# Reading a cupredoxin-domain surface through an arginine

What stands out on this patch of the target? A single arginine, flanked by small threonines and an alanine, offers a positive charge and a long, flat side chain. The target is a cupredoxin domain-containing protein from Phenylobacterium, and the binder is a 63-residue miniprotein. Every structure and every outcome described here is computed, not measured in a laboratory.

Target: MAIHRRGLMLSAAAAAALPPLAHAQADEPVLVTIPKTRTAFEPGEVTITSGQTVRWRNRSIVEHSVVCDPTQPKDPASSALPDGAKPFDSGPFKDGATFEHRFETPGTYVYFCREHEGMGMVGKVIVTA

Starting binder: QSMKGMSKIEKEEYMFRQMLIRPYRSLRKAGGRRNLAKAEFIIDYLLKQFPDNAELKQLKAEE

Backbone model:
Amino acid sequence: MAIHRRGLMLSAAAAAALPPLAHAQADEPVLVTIPKTRTAFEPGEVTITSGQTVRWRNRSIVEHSVVCDPTQPKDPASSALPDGAKPFDSGPFKDGATFEHRFETPGTYVYFCREHEGMGMVGKVIVTA
Amino acid sequence: QSMKGMSKIEKEEYMFRQMLIRPYRSLRKAGGRRNLAKAEFIIDYLLKQFPDNAELKQLKAEE
Repeated sequence: MAIHRRGLMLSAAAAAALPPLAHAQADEPVLVTIPKTRTAFEPGEVTITSGQTVRWRNRSIVEHSVVCDPTQPKDPASSALPDGAKPFDSGPFKDGATFEHRFETPGTYVYFCREHEGMGMVGKVIVTA
Repeated sequence: QSMKGMSKIEKEEYMFRQMLIRPYRSLRKAGGRRNLAKAEFIIDYLLKQFPDNAELKQLKAEE
């Protein structure tokens, strides 16, 4: 478990091997970038815990989208949702714009760029409980 | 340029360039002050990212 710790106070930590997180750091989104120079999601796969937010930032002047909805792709492999999760669709965004989504339901989410599915522009979010 | 033999990253970069070169060429062909300014923005953006790319350098030189 990687812990980025801030503001945790320990008055008598001699017995604690590692101070646990007193609470989740839910306010810091996990960043996925669309690079200035490629039709790709970077990283192509992220693993997060339930309740975390992913932020997509499009660094290029080319319009892209984040679509997680199994009813939309031309290739069924381009999208998947866990049972009970709601689909989402960013619409087009470009040039430094961002899209955020908070993930609740554990499982594997496969998403794609609507504009560039045919180029293999697909990503994955793995949500753990 | 053929994508045969390219790495994944090289293919993604090639496809990105082609997505911008197409409108660049169309704007150059259409002509006029506004269109040429838009074309110049595109080619300058591409050359900033790929300064040694032969196709881009050729396109710029043909202006």

The arginine is R38 on the target. In the starting model, the binder's helix 1 lies over it: E12 forms a salt bridge with R38, and I9, E13 and F16 also touch it. Further along the helix, M15 meets target M119, while M19 and L20 reach V62. Helix 2 adds F41 and Y45 against target I61, with Y45's side chain also hydrogen-bonding to the backbone of K36. Q49 and F50 touch T37. This design is the first reference; each variant below is compared with the reference of its moment.

## 1. E12Y and E13H

What if two neighbouring glutamates on helix 1 become a tyrosine and a histidine?

Predicted binding is much reduced, and the reference stays. Both glutamates touch R38 in the reference, and E12 forms a salt bridge with it. The variant settles into no reliable bound arrangement, so its new contacts can't be read. A likely reason is the loss of two negative charges beside a positive one, though the swaps aren't separated.

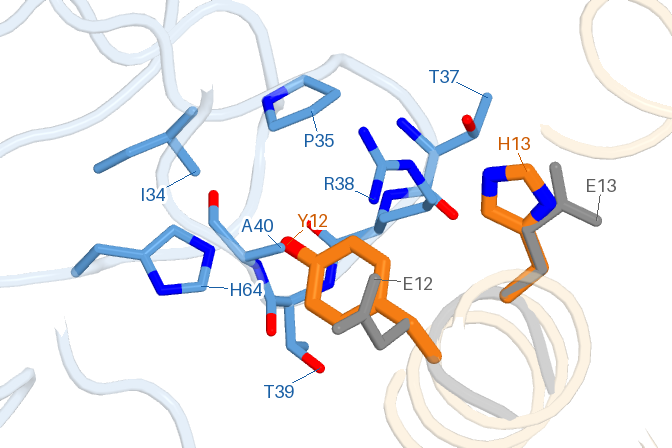
Close-up of E12Y and E13H laid onto the earlier design's pose, near target residues R38 and A40, with the old side chains gray, the new ones orange and the target's residues blue. Only one of the repeated predictions is pictured each time, with dashes for its possible hydrogen bonds; some don't hold up in repeat predictions, and the text doesn't count them.

## 2. M15Q and Q49H

What if helix 1 trades a methionine for a glutamine, while helix 2 trades a glutamine for a histidine?

The variant is expected to be a stronger binder, and both swaps enter the reference. M15 touches only M119; Q15 keeps that contact and adds a hydrogen bond to target T39. H49 still rests on T37, as Q49 does. The added polar contact plausibly helps, but the pair is tested together, so H49 may contribute too.

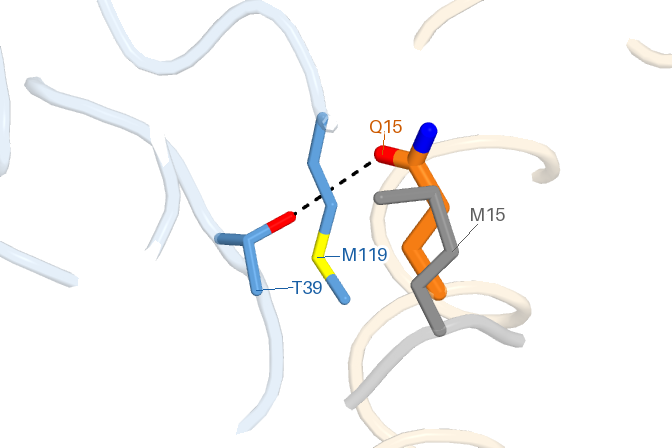
Close-up of M15Q beside target residues T39 and M119.

## 3. E12D and H49R

What if the helix 1 glutamate is shortened to aspartate, and the new histidine on helix 2 becomes arginine?

Predicted binding is far weaker, so neither swap is kept. In the reference, E12 has its salt bridge to R38 and also touches A40, while H49 lies on T37. The model of the variant offers no dependable placement for either new residue. Aspartate keeps the charge but has a shorter reach, which may matter here; arginine's added positive charge is an equally open suspect.

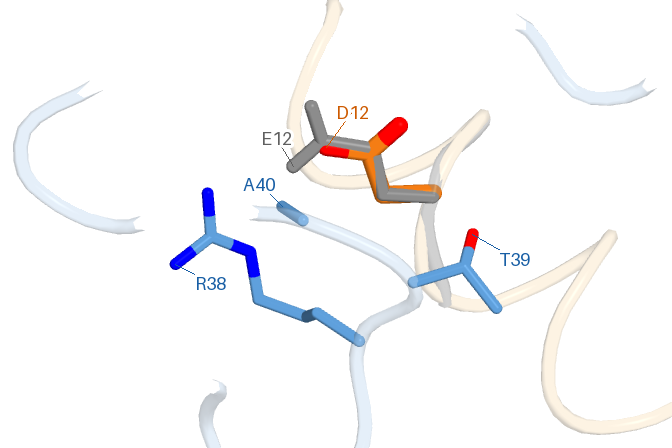
Close-up of E12D laid onto the earlier design's pose, near target residues R38, T39 and A40.

## 4. F16W, L20M and F50Q

What if three hydrophobic positions change at once: a larger aromatic ring at 16, a more flexible chain at 20, and a polar one at 50?

The variant is expected to be a much weaker binder. The reference is unchanged. There, F16 touches K36, T37, R38 and V62, L20 touches V62, and F50 touches T37. None of these contacts can be traced reliably in the variant. Tryptophan's extra bulk may not fit where phenylalanine does, but with three swaps the cause stays unresolved.

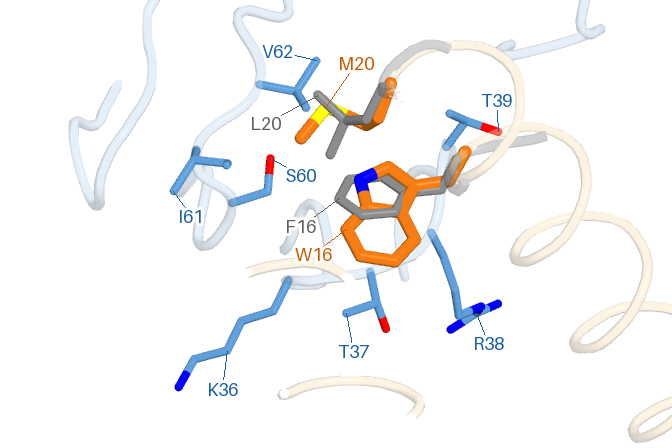
Close-up of F16W and L20M laid onto the earlier design's pose, near target residues T37, R38 and V62.

## 5. E12Q, K48E and K57R

What if the glutamate at 12 loses its charge but keeps its length, while lysines on helices 2 and 3 become glutamate and arginine?

Predicted binding is improved, and all three swaps join the reference. Q12 replaces the salt bridge with a hydrogen bond to R38 and still lies against it, though it gives up A40. Positions 48 and 57 have no lasting contact with the target before or after. Glutamine's length and polarity evidently allow it to serve R38 without a charge, but the contacts don't show which swap brings the gain.

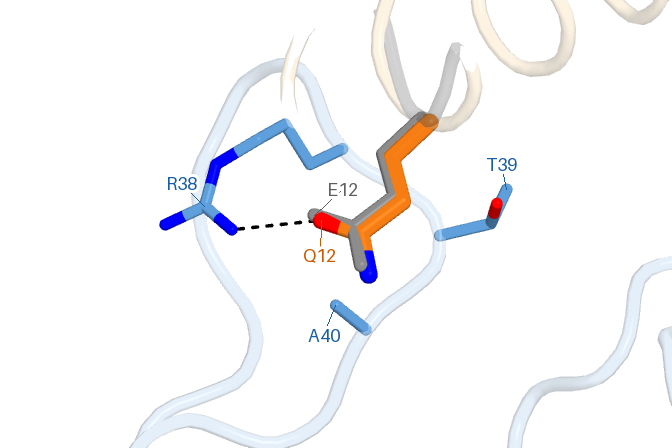
Close-up of E12Q near target residues R38, T39 and A40.

## 6. Q12G, F16Y and F41A

What if helix 1 loses the side chain at 12 and gains a hydroxyl on the ring at 16, while helix 2 has its phenylalanine cut back to alanine?

Predicted binding is much weaker, and the reference stands. Its Q12 bonds to R38, its F16 spans K36, T37, R38 and V62, and its F41 touches I61. The variant has no trustworthy bound model to compare. Glycine can't supply a side-chain contact to R38, which is one plausible cost among three entangled changes.

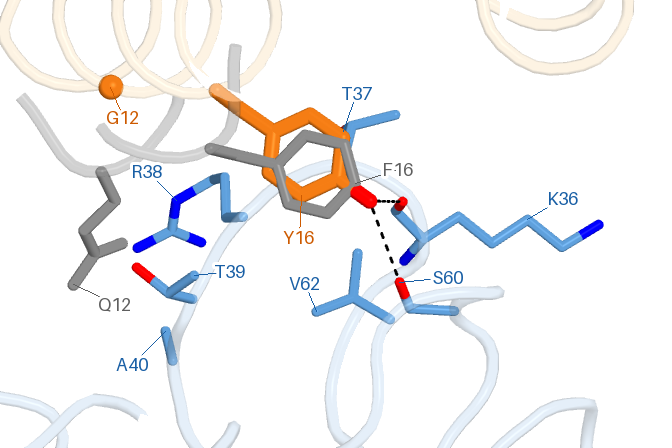
Close-up of Q12G and F16Y near target residues T37, R38 and V62.

## 7. P23E and F41K

What if a proline late in helix 1 becomes glutamate, and the phenylalanine at 41 on helix 2 becomes lysine?

The variant is expected to be a stronger binder, and both swaps are carried forward. This is surprising from the contacts alone: F41 touches I61, whereas K41 holds no lasting contact, and position 23 has none in either design. The interface doesn't explain the gain. It does suggest that the ring at 41 is dispensable, at least alongside P23E.

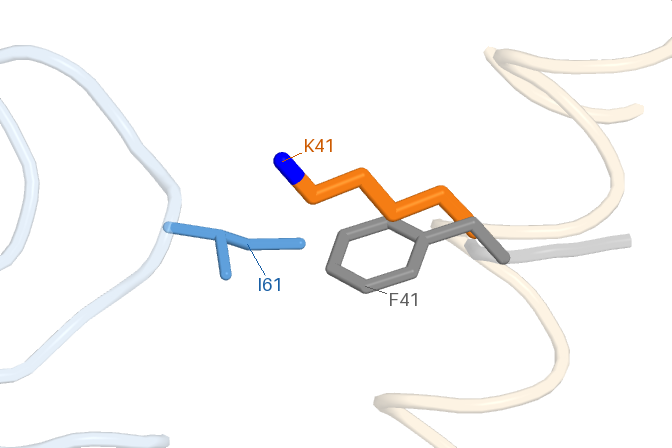
Close-up of F41K near target residue I61.

## 8. H49A and F50I

What if the end of helix 2 and the loop after it lose their two rings, to alanine and isoleucine?

Predicted binding is reduced, so H49 and F50 remain. In the reference, H49 rests on K36 and T37, and F50 also covers T37. A49 only grazes T37, and I50 has no lasting contact. F16 gains T39 and S60, but M19 loses T39. The smaller side chains probably leave T37 less well covered, and the new contacts elsewhere don't make up for it.

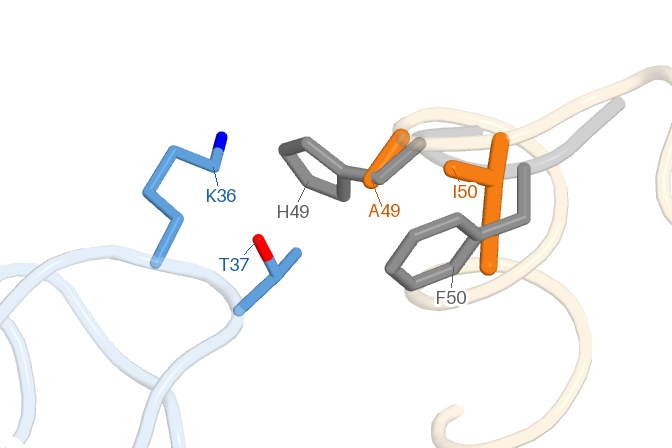
Close-up of H49A and F50I near target residues K36 and T37.

## 9. F16Y and L20H

What if two helix 1 positions turn more polar, phenylalanine to tyrosine and leucine to histidine?

The variant is predicted to bind far more weakly, and neither swap is retained. F16 lies across T37, R38 and V62 in the reference, with L20 also on V62. No new contacts can be assigned with confidence. Polar groups near the hydrophobic V62 are a reasonable suspicion, though either swap could be responsible.

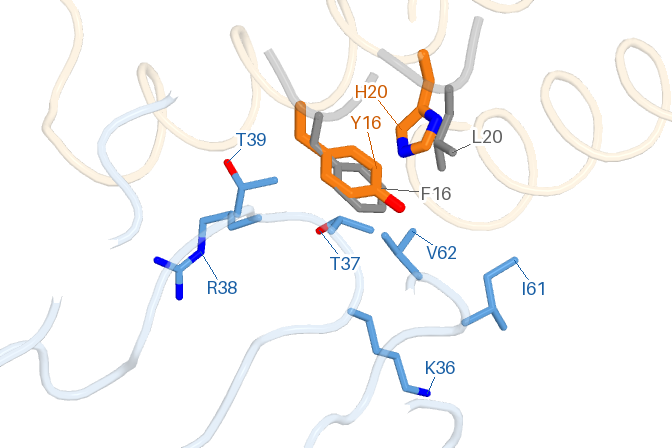
Close-up of F16Y and L20H near target residues T37, R38 and V62.

## 10. I9V and Y45H

What if isoleucine near the start of helix 1 becomes the slightly smaller valine, and helix 2's tyrosine becomes histidine?

Predicted binding is weaker, and the reference keeps I9 and Y45. V9 still touches R38. H45 preserves the hydrogen bond to the backbone of K36 and the contact with I61, but no longer lies against K36 itself. Histidine's smaller ring may account for that lost coverage, while valine's part remains unclear.

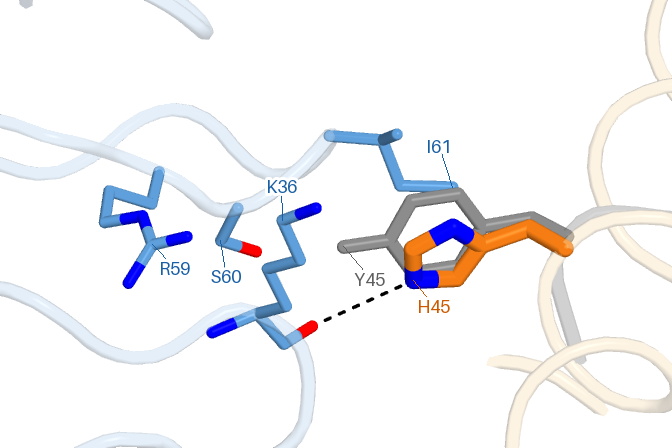
Close-up of Y45H near target residues K36 and I61.

## 11. E13M and Y45K

What if the helix 1 glutamate at 13 becomes an uncharged methionine, and the tyrosine at 45 becomes lysine?

Predicted binding is much reduced; both swaps are dropped. M13 still touches R38, and F16 even gains I61. K45 stays on I61 but loses both the backbone hydrogen bond and the packing at K36. Placing one lysine near another is likely unfavorable, and losing E13's negative charge beside R38 may add to the cost.

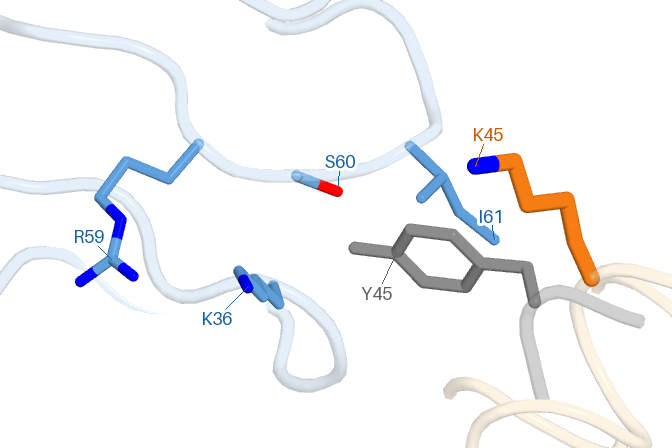
Close-up of Y45K near target residues K36 and I61.

## 12. Q12E and E13D

What if position 12 regains its glutamate while its neighbour at 13 is shortened to aspartate?

The variant is expected to be a far weaker binder, and the reference holds. E12 restores the salt bridge to R38, yet D13 barely reaches T37 and R38, and I9 loses its R38 contact. Aspartate's shorter side chain may explain the poorer reach. One salt bridge, in any case, isn't enough to rescue the pair.

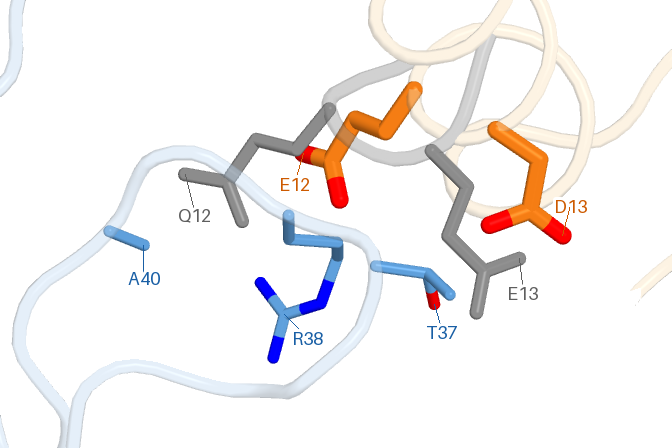
Close-up of Q12E and E13D near target residues T37, R38 and A40.

## 13. F16L, L20R and F50W

What if position 16 loses its ring, position 20 gains a positive charge, and position 50 takes a larger ring?

Predicted binding is much weaker, with no swap carried forward. The reference places F16 on T37, R38 and V62, L20 on V62, and F50 on T37, but the variant's bound arrangement is too uncertain to read. A charged arginine suits hydrophobic V62 poorly, a likely problem that can't be separated from the other two changes.

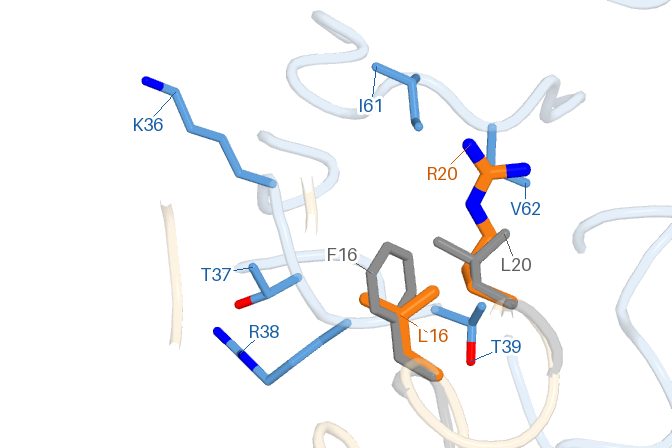
Close-up of F16L and L20R laid onto the earlier design's pose, near target residues T37, R38 and V62.

## 14. Y45F and F50S

What if the tyrosine at 45 loses only its hydroxyl, while the loop phenylalanine at 50 becomes serine?

Predicted binding is greatly reduced, and the reference is retained. F45 still covers K36 and I61 and adds T37, but its hydrogen bond to K36's backbone is gone. S50 loses the T37 contact. The missing hydroxyl and the missing ring are both plausible costs, and this pairing can't rank them.

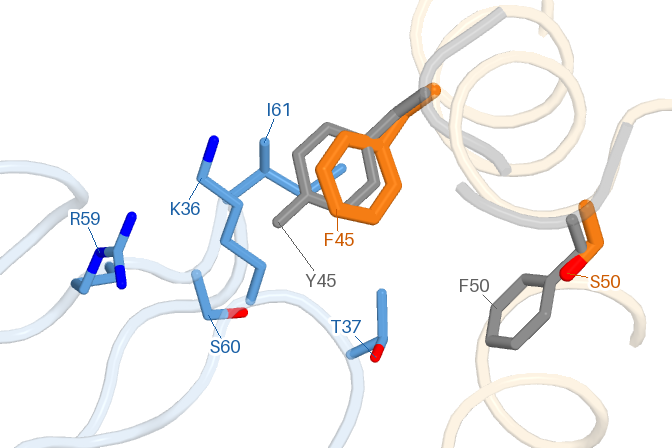
Close-up of Y45F and F50S near target residues K36, T37 and I61.

## 15. I9W and Y45Q

What if isoleucine at 9 becomes bulky tryptophan, and tyrosine at 45 becomes polar but ringless glutamine?

The variant is expected to be a much weaker binder, so I9 and Y45 stay. W9 still meets R38, but E13 loses that residue and M19 loses T39. Q45 touches I61 without the hydrogen bond or packing at K36; F16 gains I61. Glutamine lacks tyrosine's broad ring, while tryptophan's bulk may disturb its neighbours.

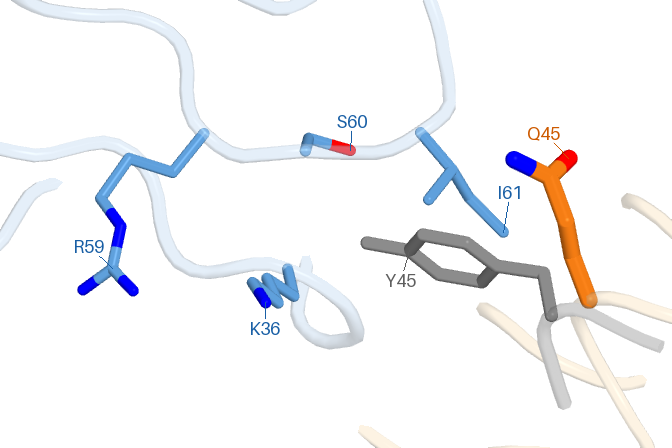
Close-up of Y45Q near target residues K36 and I61.

## 16. Q12E and H49N

What if glutamate returns at 12, this time with asparagine replacing histidine at 49?

Predicted binding is essentially unchanged, so the reference stays as it is. E12 exchanges the hydrogen bond to R38 for a salt bridge, and N49 keeps T37 but gives up K36. Either polar side chain at 12 apparently satisfies R38. This also makes E13D the likelier weak point in the earlier pairing with Q12E, although H49N could be masking a cost.

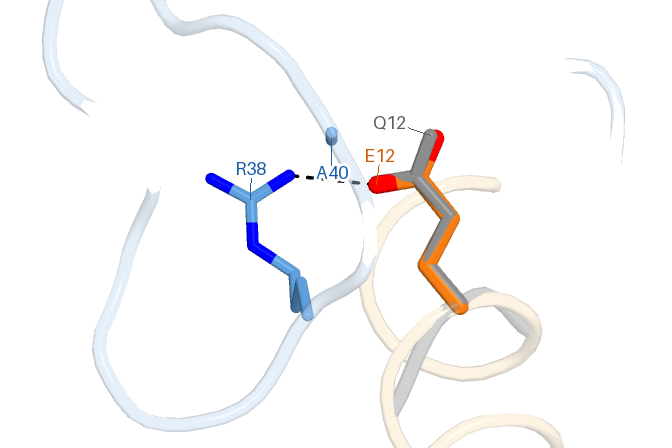
Close-up of Q12E near target residues R38 and A40.

## 17. F16E and Y45E

What if the central aromatic residues of both helices become glutamates?

Predicted binding is far weaker, and neither swap is adopted. The reference has F16 on T37, R38 and V62, and Y45 on K36 and I61 with its backbone hydrogen bond. The variant yields no firm picture of the interface. Losing two broad rings is the likely damage, and the nearby positive charges evidently don't compensate.

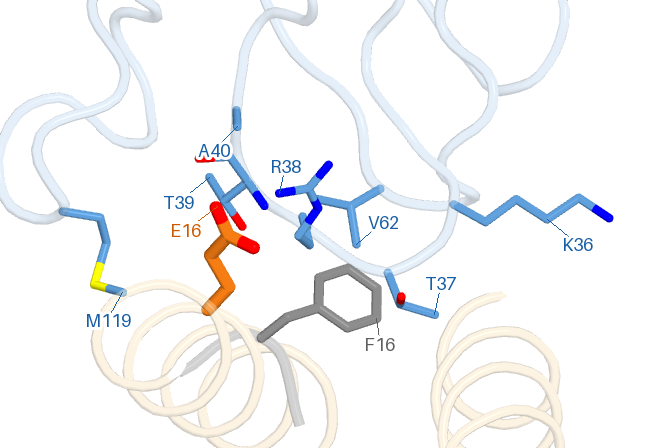
Close-up of F16E near target residues T37, R38 and V62.

## What this target wants from a binder

Which design leads at the end? It is the reference formed by P23E and F41K, on top of M15Q, Q49H, E12Q, K48E and K57R. It is predicted to bind far more strongly than the starting design.

Final binder: QSMKGMSKIEKQEYQFRQMLIREYRSLRKAGGRRNLAKAEKIIDYLLEHFPDNAELRQLKAEE

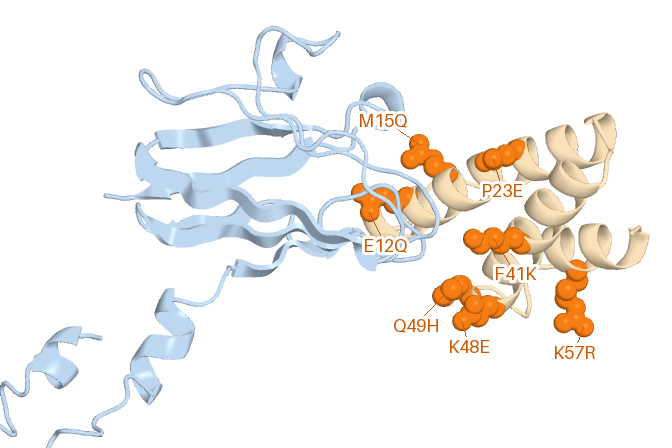
The whole final complex, with the target pale blue, the binder pale orange, and the side chains that differ from the start shown as orange spheres.

What do the predictions favor? At position 12, facing R38, they favor a long polar side chain: glutamine or glutamate. Tyrosine, aspartate and glycine all appear in weaker variants. Glutamate at 13 is worth keeping, since every pair that changes it fares much worse.

Phenylalanine at 16 is the safest choice across T37, R38 and V62; tryptophan, tyrosine, leucine and glutamate all accompany large losses. Leucine at 20 also looks worth keeping against V62, but it is only ever changed together with F16. Glutamine at 15 can serve both T39 and M119.

On helix 2, position 45 favors tyrosine, which combines a ring over K36 and I61 with a hydrogen bond to K36's backbone. Histidine, which keeps that bond, accompanies a smaller loss than phenylalanine, lysine, glutamine or glutamate. Near T37, histidine at 49 and phenylalanine at 50 are sensible defaults, though asparagine at 49 appears tolerable. Isoleucine at 9 is also best left alone, with less certainty, because its swaps always come with changes at 45.

What should be avoided? Mainly short side chains facing R38, charge in place of the rings at 16 and 45, and the assumption that every contact matters: giving up F41's hold on I61 accompanies a predicted gain.